# Editing a nanobody against a Symbiobacterium BFN domain-containing protein

The target, a BFN domain-containing protein from Symbiobacterium: MVSVDLMSVAMIEETATVILVLRAATLKRLLVMEVGLLEGRAITLEVEGIRTPRPLTHELTLRVMEALGATITRVVICDYRDRTFFASLELRTADGRELTIDARPSDALALALRLKVPIMAEEKVLDEAGLDEHELSERQARFQVPESDDEGEPVLH

The starting nanobody: EVQLVESGGGVVQPGGSLRLSCAASGFTLLILNTYWYRQAAGIERELIASIDLHGNTKYVDSVKGRFTISRDNSENTMYLQMNSLRAEDTGLYYCTALILIRRRGRVSIKKYWGQGTLVTVSS

Modelled complex:
Amino acid sequence: MVSVDLMSVAMIEETATVILVLRAATLKRLLVMEVGLLEGRAITLEVEGIRTPRPLTHELTLRVMEALGATITRVVICDYRDRTFFASLELRTADGRELTIDARPSDALALALRLKVPIMAEEKVLDEAGLDEHELSERQARFQVPESDDEGEPVLH
Amino acid sequence: EVQLVESGGGVVQPGGSLRLSCAASGFTLLILNTYWYRQAAGIERELIASIDLHGNTKYVDSVKGRFTISRDNSENTMYLQMNSLRAEDTGLYYCTALILIRRRGRVSIKKYWGQGTLVTVSS
């Protein structure tokens, strides 16, 4: 299980989708997810620092948990099946019990960003669905020092 | 700089087939998602098909079963196979792509549009 960071978010109005790019820096791998616009809206609002006059569902969820004395300690991108990502919330209850709750990746990310808690991914998810930054750099240069071995193709830093 | 160029449009009889291509030229880090749109005269541009990096596809009902979107990452080319064409499929077809770029160590996603290729289905 490794830490990941949300690197980029793109909202595509015409297709009603949100594209998310996460990075596991320790493995130098990327995860790319597409979610529906409504599903991803809570993520985009938090990334852009936009506050609404009334609490939205994710803010309300956090308020209910706080009132019950429960905390989310981290979120986990835990599985990749049939081209679909799965996530879970790891919680500690008021009496110190640890619970795991199934969640959509969009909701897990929206909550993790608001709480500033770790976002984790299982290594099997990165192995199955991840993109190797080193391989991409060797072909077309990405986040890495440029590779010059592919003659006739530009290298990008 | 990245540019998207569509090709494969033309005039075809109803019931015919065309294959549209969308080639990314220039330097491309990673093509994430590809979309095909069409626009008939006087009408808003319509998304008709999409394919993501993981191979998940979506189609609007009016083309489902007749059109197939695909991608060839080794050629930086995306395709729309159009079968059983009808008069209402006439229009200008655009590809778009979301492309991951790196600038000064920062990762961002940029959207690119092609110029379009004309498809005319006439009896």
């Amino acid at each position: 299980m490794v830490s990941v960071d949300l690197m980029s978010v793109a909202m595509i109005e015409e297709t009603a989708t949100v594209i998310l790019v996460l990075r596991a820096a320790t493995l130098k791998r990327l995860l790319v997810m597409e979610v529906g616009l409504l599903e991803g809206r809570a993520i985009t609002l938090e990334v852009e620092g936009i506050r609404t006059p009334r609490p939205l569902t994710h803010e309300l969820t956090l308020r209910v948990m706080e009132a019950l004395g429960a905390t989310i300690t981290r979120v986990v991108i835990c599985d990749y099946r049939d081209r679909t990502f799965f996530a879970s919330l790891e919680l500690r209850t008021a009496d110190g019990r640890e619970l795991t709750i199934d969640a959509r990746p969009s909701d897990a990310l929206a909550l993790a960003l608001r709480l500033k808690v770790p976002i984790m991914a299982e290594e099997k998810v990165l192995d199955e669905a991840g993109l190797d930054e080193h391989e991409l750099s060797e072909r077309q240069a990405r986040f890495q020092v440029p590779e010059s071995d592919d003659e006739g193709e530009p290298v990008l830093h | 700089e990245v540019q998207l160029v569509e090709s494969g449009g033309g005039v075809v009889q109803p019931g015919g087939s065309l294959r549209l291509s969308c080639a990314a030229s220039g330097f491309t880090l990673l093509i994430l998602n590809t979309y095909w749109y069409r626009q008939a005269a006087g009408i808003e541009r319509e998304l008709i098909a999409s394919i993501d990096l993981h191979g998940n596809t979506k189609y609007v009902d009016s083309v489902k079963g007749r059109f197939t979107i695909s991608r060839d990452n080794s050629e930086n080319t995306m395709y729309l196979q159009m079968n059983s064409l009808r008069a209402e499929d006439t229009g200008l077809y655009y590809c778009t792509a979301l492309i991951l770029i790196r600038r000064r160590g920062r990762v961002s996603i940029k959207k690119y549009w092609g110029q379009g290729t004309l498809v005319t289905v006439s009896s």

The site spans target strands bearing hydrophobic Ile12, Ile19, Val32 and Phe85 alongside acidic Glu34. Neighbouring target helices and loops add Glu14, Thr15, Arg83 and the stretch from Leu131 to Arg142.

All structures and binding outcomes here come from computation, not measurement. Each round edits the template, the best design so far. Both chains are numbered sequentially, without an antibody scheme, and residues belong to the nanobody unless marked as the target's.

## The loops around target Glu34 and Leu136

Round 1 combines L29Y, G55D and S108Q. Leu29 in CDR1 rests against target Gln140, the backbone of Gly55 in CDR2 hydrogen-bonds to target Arg83, and Ser108 in CDR3 grazes target Ser8. Predicted affinity is about the same, so the template stays. The pose shifts and Tyr29 also reaches target Leu136, to no evident benefit. Asp55 keeps the backbone bond.

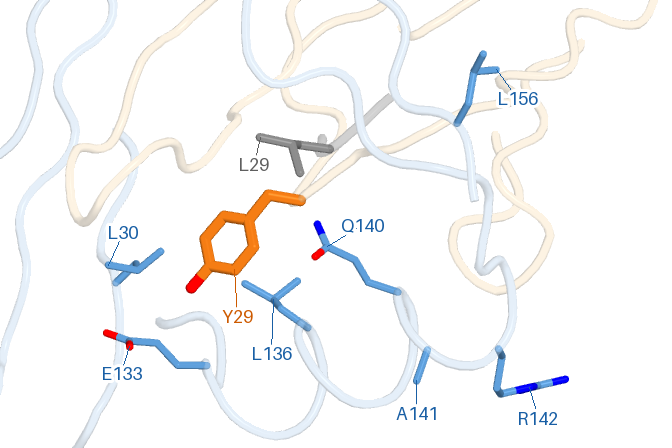
L29Y near target Leu136 and Gln140, with the old side chain gray, the new one orange and target residues blue. Here and below, any dashes link polar atoms that lie close in one sampled model; the text follows the consensus of the predictions, so the two can differ.

Round 2 makes D52N and R102L. Asp52 in CDR2 sits close to target Glu34, while Arg102 in CDR3 has no stable partner. The variant is predicted to bind far more tightly and becomes the template. In a shifted pose, Asn52 hydrogen-bonds to target Glu34, and Leu102 lies against target Glu133 while its backbone bonds to target Gln140. Replacing an acid with an amide plausibly turns repulsion into attraction, though either edit could drive the gain.

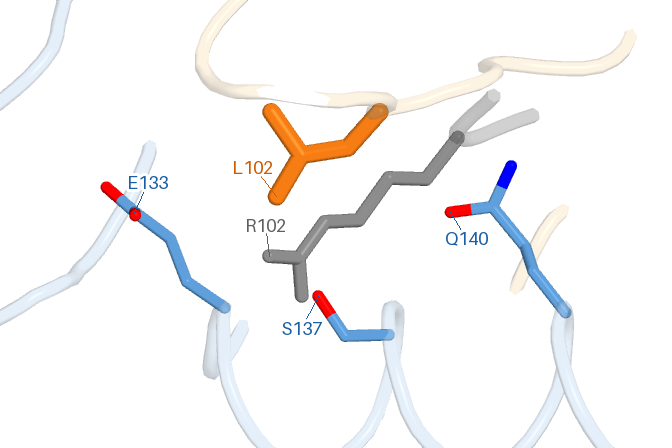
R102L beside target Glu133, Ser137 and Gln140, with the old binder laid onto the new pose.

Round 3 tries L30R in CDR1 and I101S in CDR3, replacing side chains that lean on target Leu136 and Val145, respectively. The modelled interaction gets much weaker, and both edits are dropped. The binder shifts, Arg30 meets target Leu131, Ser101 finds no lasting contact, and Asn56 loses its bond to the backbone of target Arg83. Lost hydrophobic contact and a disturbed CDR2 may explain the cost in this template.

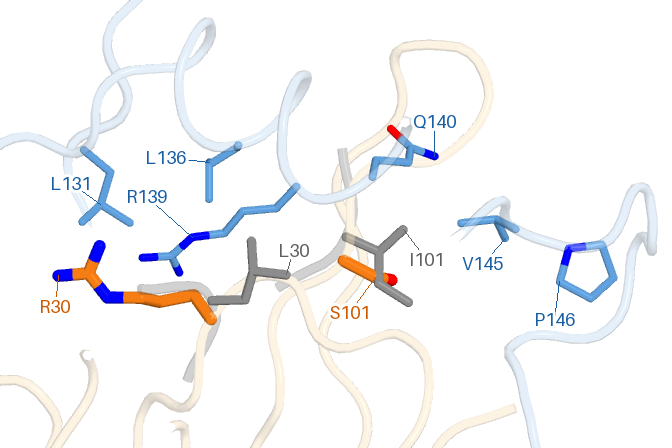
L30R and I101S with target Leu131, Leu136 and Val145.

Round 4 pairs Y35R with R103W. Tyr35 in CDR1 covers target Thr15, and Arg103 in CDR3 bonds to the backbone of target Val145 and lies along target Glu147. Predicted affinity decreases, leaving the template in place. Arg35 adds a hydrogen bond to target Thr15, but Trp103 only brushes target Gln140. The cause could be a poorly accommodated charge at position 35 or the lost Arg103 contacts.

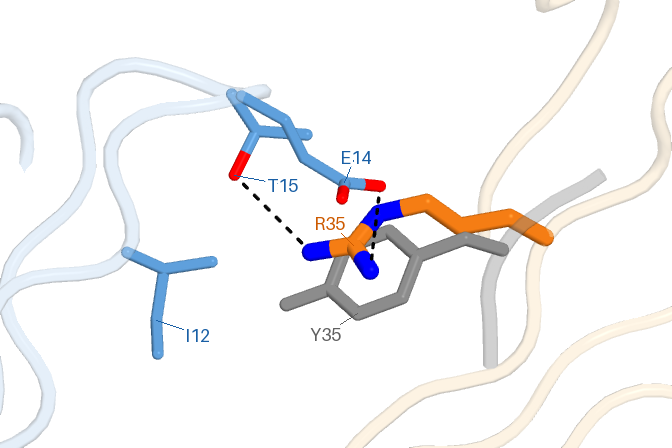
Y35R beside target Ile12, Glu14 and Thr15.

In round 5, N52V replaces the amide bonded to target Glu34, and S108N changes a serine that skims target Glu153. This design is predicted to bind more weakly and is set aside. Val52 still touches target Glu34, but its side chain cannot hydrogen-bond, and Asn56 loses its bond to target Arg83. Since position 108 makes little contact either way, valine is the likelier cause.

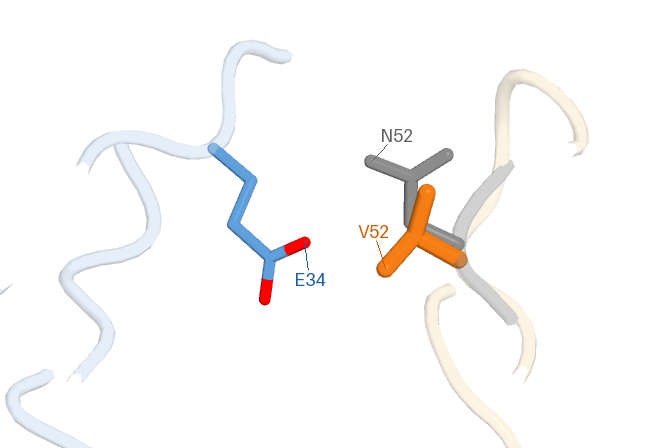
N52V next to target Glu34.

## CDR1 beside target Leu136

Round 6 applies L30I and G55D, where Leu30 meets target Leu136 and the Gly55 backbone bonds to target Arg83. The modelled interaction is essentially unchanged, and the template stands. Ile30 additionally reaches target Arg139, and Asp55 rests on target Arg83 while keeping the bond. No salt bridge appears, a reminder that neighbouring opposite charges need not pair.

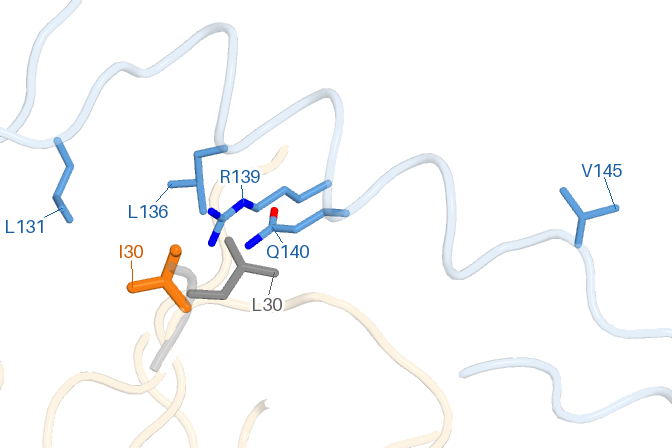
L30I among target Leu131, Leu136 and Arg139.

Round 7 edits CDR1 with G26D, L29G and L30S. Gly26 grazes target Phe143, while Leu29 and Leu30 sit against target Arg139 and Leu136, respectively. Predicted affinity increases, and all three edits enter the template. Asp26 still grazes target Phe143, and Gly29 and Ser30 make only light contact around target Leu136. The contacts do not explain the gain; perhaps smaller residues let the loop settle more easily.

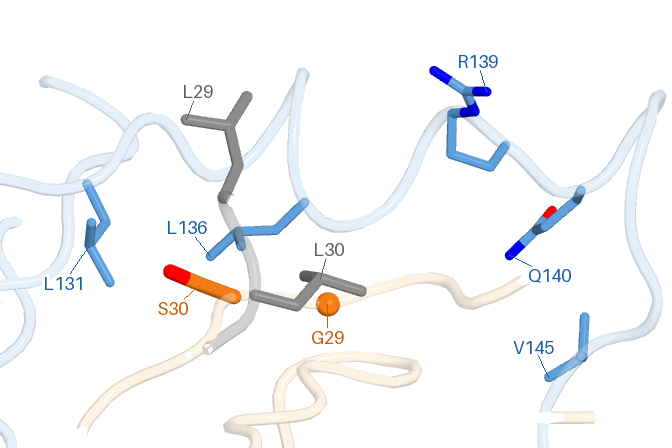
L30S and L29G near target Leu131, Leu136 and Arg139.

## The target surface from Met7 to Val21

Round 8 changes CDR3 with V107L, S108K and K111N. Val107 lies on target Ser8 and Val21, Ser108 has no regular partner, and Lys111 forms a salt bridge with target Glu14. Predicted affinity holds level, so nothing is kept. Leu107 contacts target Met7 and Val21, Lys108 skims target Asp149 and Asp150, and Asn111 loses the bridge. A new bridge from Lys58 to target Glu34 may compensate.

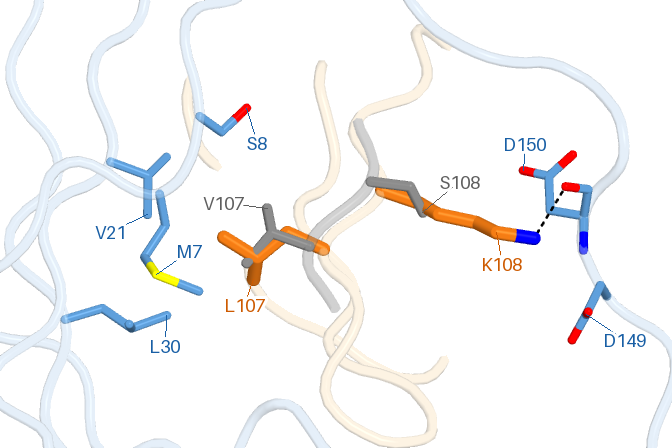
V107L and S108K with target Met7, Val21, Asp149 and Asp150.

Round 9 makes Y35L and G55Y, editing the ring on target Thr15 and the glycine bonded to target Arg83. The variant is predicted to bind about as tightly as the template, which remains. Leu35 only brushes target Glu14 and Thr15, while Tyr55 keeps the backbone bond and leans on target Arg83. Both positions may be tolerant, or their effects may cancel.

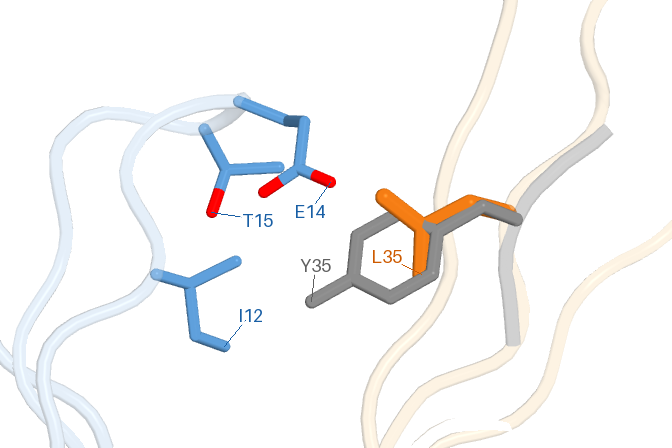
Y35L near target Ile12, Glu14 and Thr15.

Round 10 tests Y35M and R103F. Tyr35 covers target Thr15, and Arg103 now only skirts target Val145, Glu147 and Ser148. Computed affinity hardly moves, and neither edit is retained. Met35 lightly touches target Thr15, as Phe103 does target Gln140. With rounds 4 and 9, this suggests that position 35 accepts uncharged, hydrophobic replacements more readily than arginine.

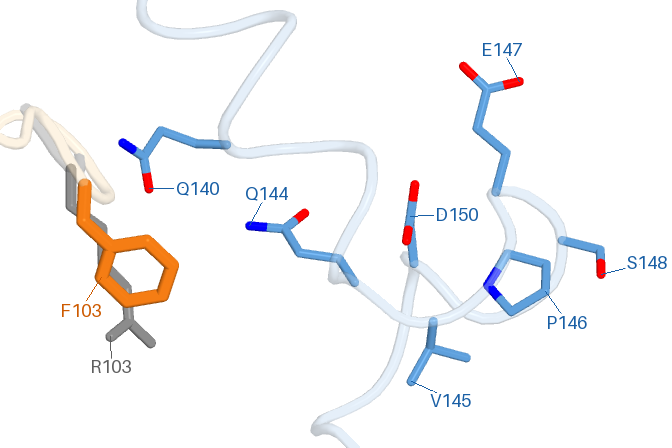
R103F near target Gln140, Val145, Glu147 and Ser148.

Round 11 introduces L98E and K111L in CDR3, where Leu98 rests on target Ile12 and Lys111 pairs with target Glu14. The modelled interaction gets weaker, so the template stays. Glu98 hydrogen-bonds to target Thr15 and Thr17 but presses against target Ile12 and Ile19. Leu111 trades the salt bridge for packing. Because round 8 tolerates losing that bridge, a charge among hydrophobic side chains is the likelier problem.

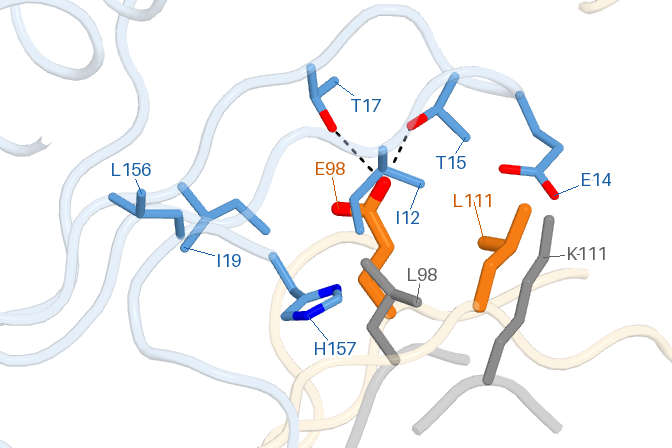
L98E and K111L with target Ile12, Glu14, Thr15, Thr17 and Ile19.

## The CDR1 rim and the CDR2 contacts

Round 12 brings D26W, T28W and K58Y. All three old residues make only glancing contact: Asp26 with target Phe143, Thr28 with target Arg139 and Phe143, and Lys58 with target Thr15 and Thr17. Predicted affinity is similar, and the template is kept. Trp26 settles on target Phe143, but Trp28 merely grazes target Gln140 and Tyr58 has no firm contact. Extra bulk seems to add little here.

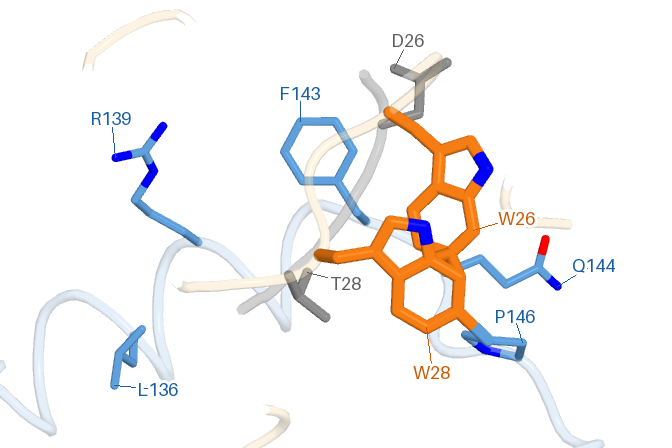
T28W and D26W near target Arg139 and Phe143.

Round 13 combines N33L, N52D and G55Y. Both asparagines hydrogen-bond to target Glu34, and the Gly55 backbone to target Arg83. The result is predicted to bind more weakly and is not kept. Target Glu34 now faces nonpolar Leu33 and negatively charged Asp52. Tyr55 behaves as in round 9, so the loss probably comes from the changes around that acid.

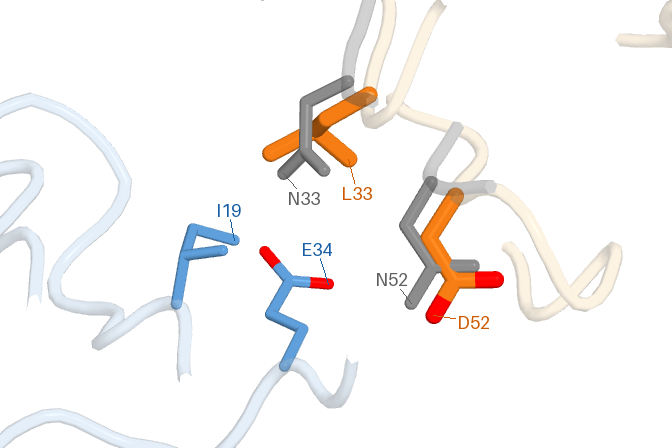
N33L and N52D beside target Ile19 and Glu34.

Round 14 makes D26G, H54L and L102R. Asp26 brushes target Phe143 and Leu102 lies on target Glu133. His54 in CDR2 nestles against target Tyr80 and Phe85, hydrogen-bonding to that tyrosine and to the backbone of target Val32. Predicted affinity decreases sharply, and the template stands. The pose shifts, Gly26 loses contact, and Arg102 hardly engages. Leu54 keeps the packing without the hydrogen bonds. Those bonds and the Leu102 packing may both matter, but this round cannot separate them.

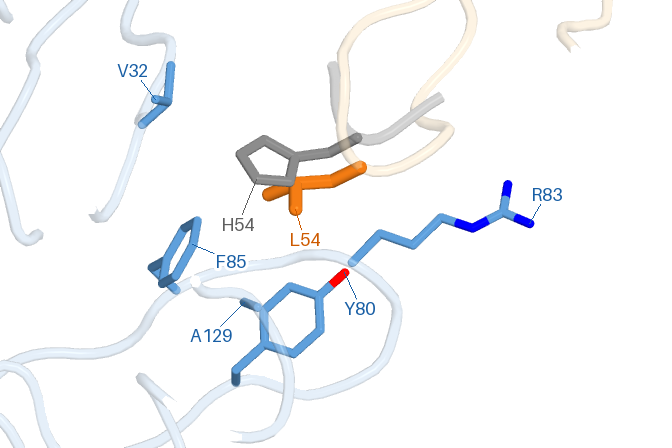
H54L among target Val32, Tyr80, Phe85 and Ala129.

Round 15 applies S30R and I101S. Ser30 lightly touches target Leu131 and Leu136, and Ile101 grazes target Pro146. The modelled interaction gets stronger, making this the template. In a shifted pose, Arg30 lies along target Leu131 and forms a salt bridge with target Glu135. Ser101 skims target Leu136, and Leu100 moves onto it. This design differs from the round 3 variant only by G26D and L29G, so the surrounding CDR1 apparently decides whether Arg30 and Ser101 fit.

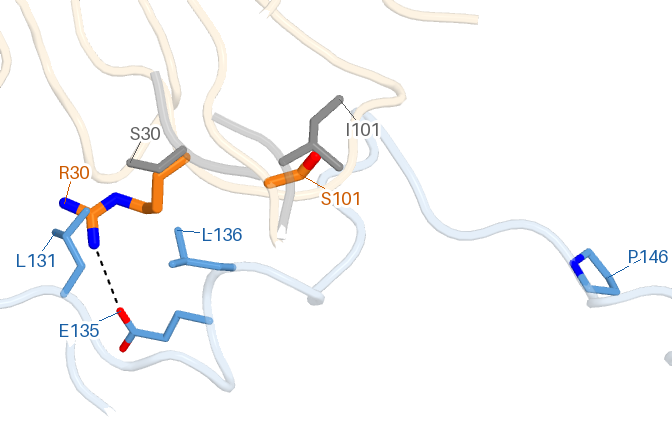
S30R and I101S with target Leu131, Glu135, Leu136 and Pro146.

## The whole interface

The round 15 design is the best overall. It carries G26D, L29G, L30R, D52N, I101S and R102L, and is predicted to bind far more tightly than the start, with a confidently modelled interface.

Its sequence: EVQLVESGGGVVQPGGSLRLSCAASDFTGRILNTYWYRQAAGIERELIASINLHGNTKYVDSVKGRFTISRDNSENTMYLQMNSLRAEDTGLYYCTALILSLRRGRVSIKKYWGQGTLVTVSS

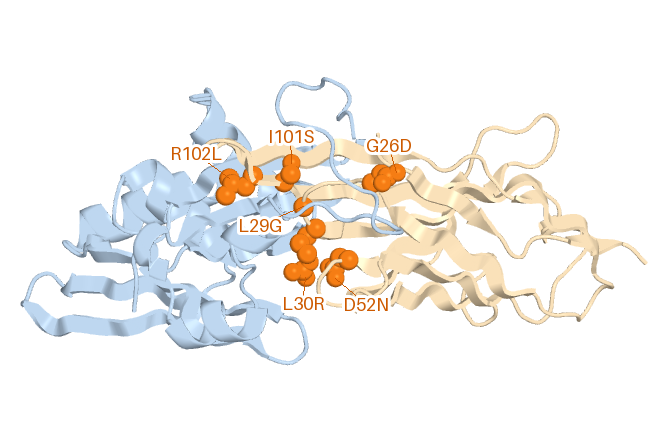
The final complex, with the target pale blue, the binder pale orange and side chains that differ from the start as orange spheres.

The predictions favor neutral hydrogen-bond donors at positions 33 and 52 facing target Glu34, and a histidine at 54 that both packs and bonds near target Tyr80. They also favor leucine at 98 against target Ile12, and at 102 against target Glu133 and Leu136. Arg30 suits target Leu131 and Glu135 when accompanied by Asp26, Gly29 and Ser101, with the CDR1 backbone bonding to that of target Glu138 and Gln140. Positions 55 and 108 appear permissive, and 35 accepts several hydrophobic side chains.

The predictions disfavor acidic or nonpolar replacements for the asparagines beside target Glu34, an acid at 98 and probably arginine at 35, and they offer no reward for aromatic bulk at the rim. Because every round changes several residues, each of these preferences remains an inference.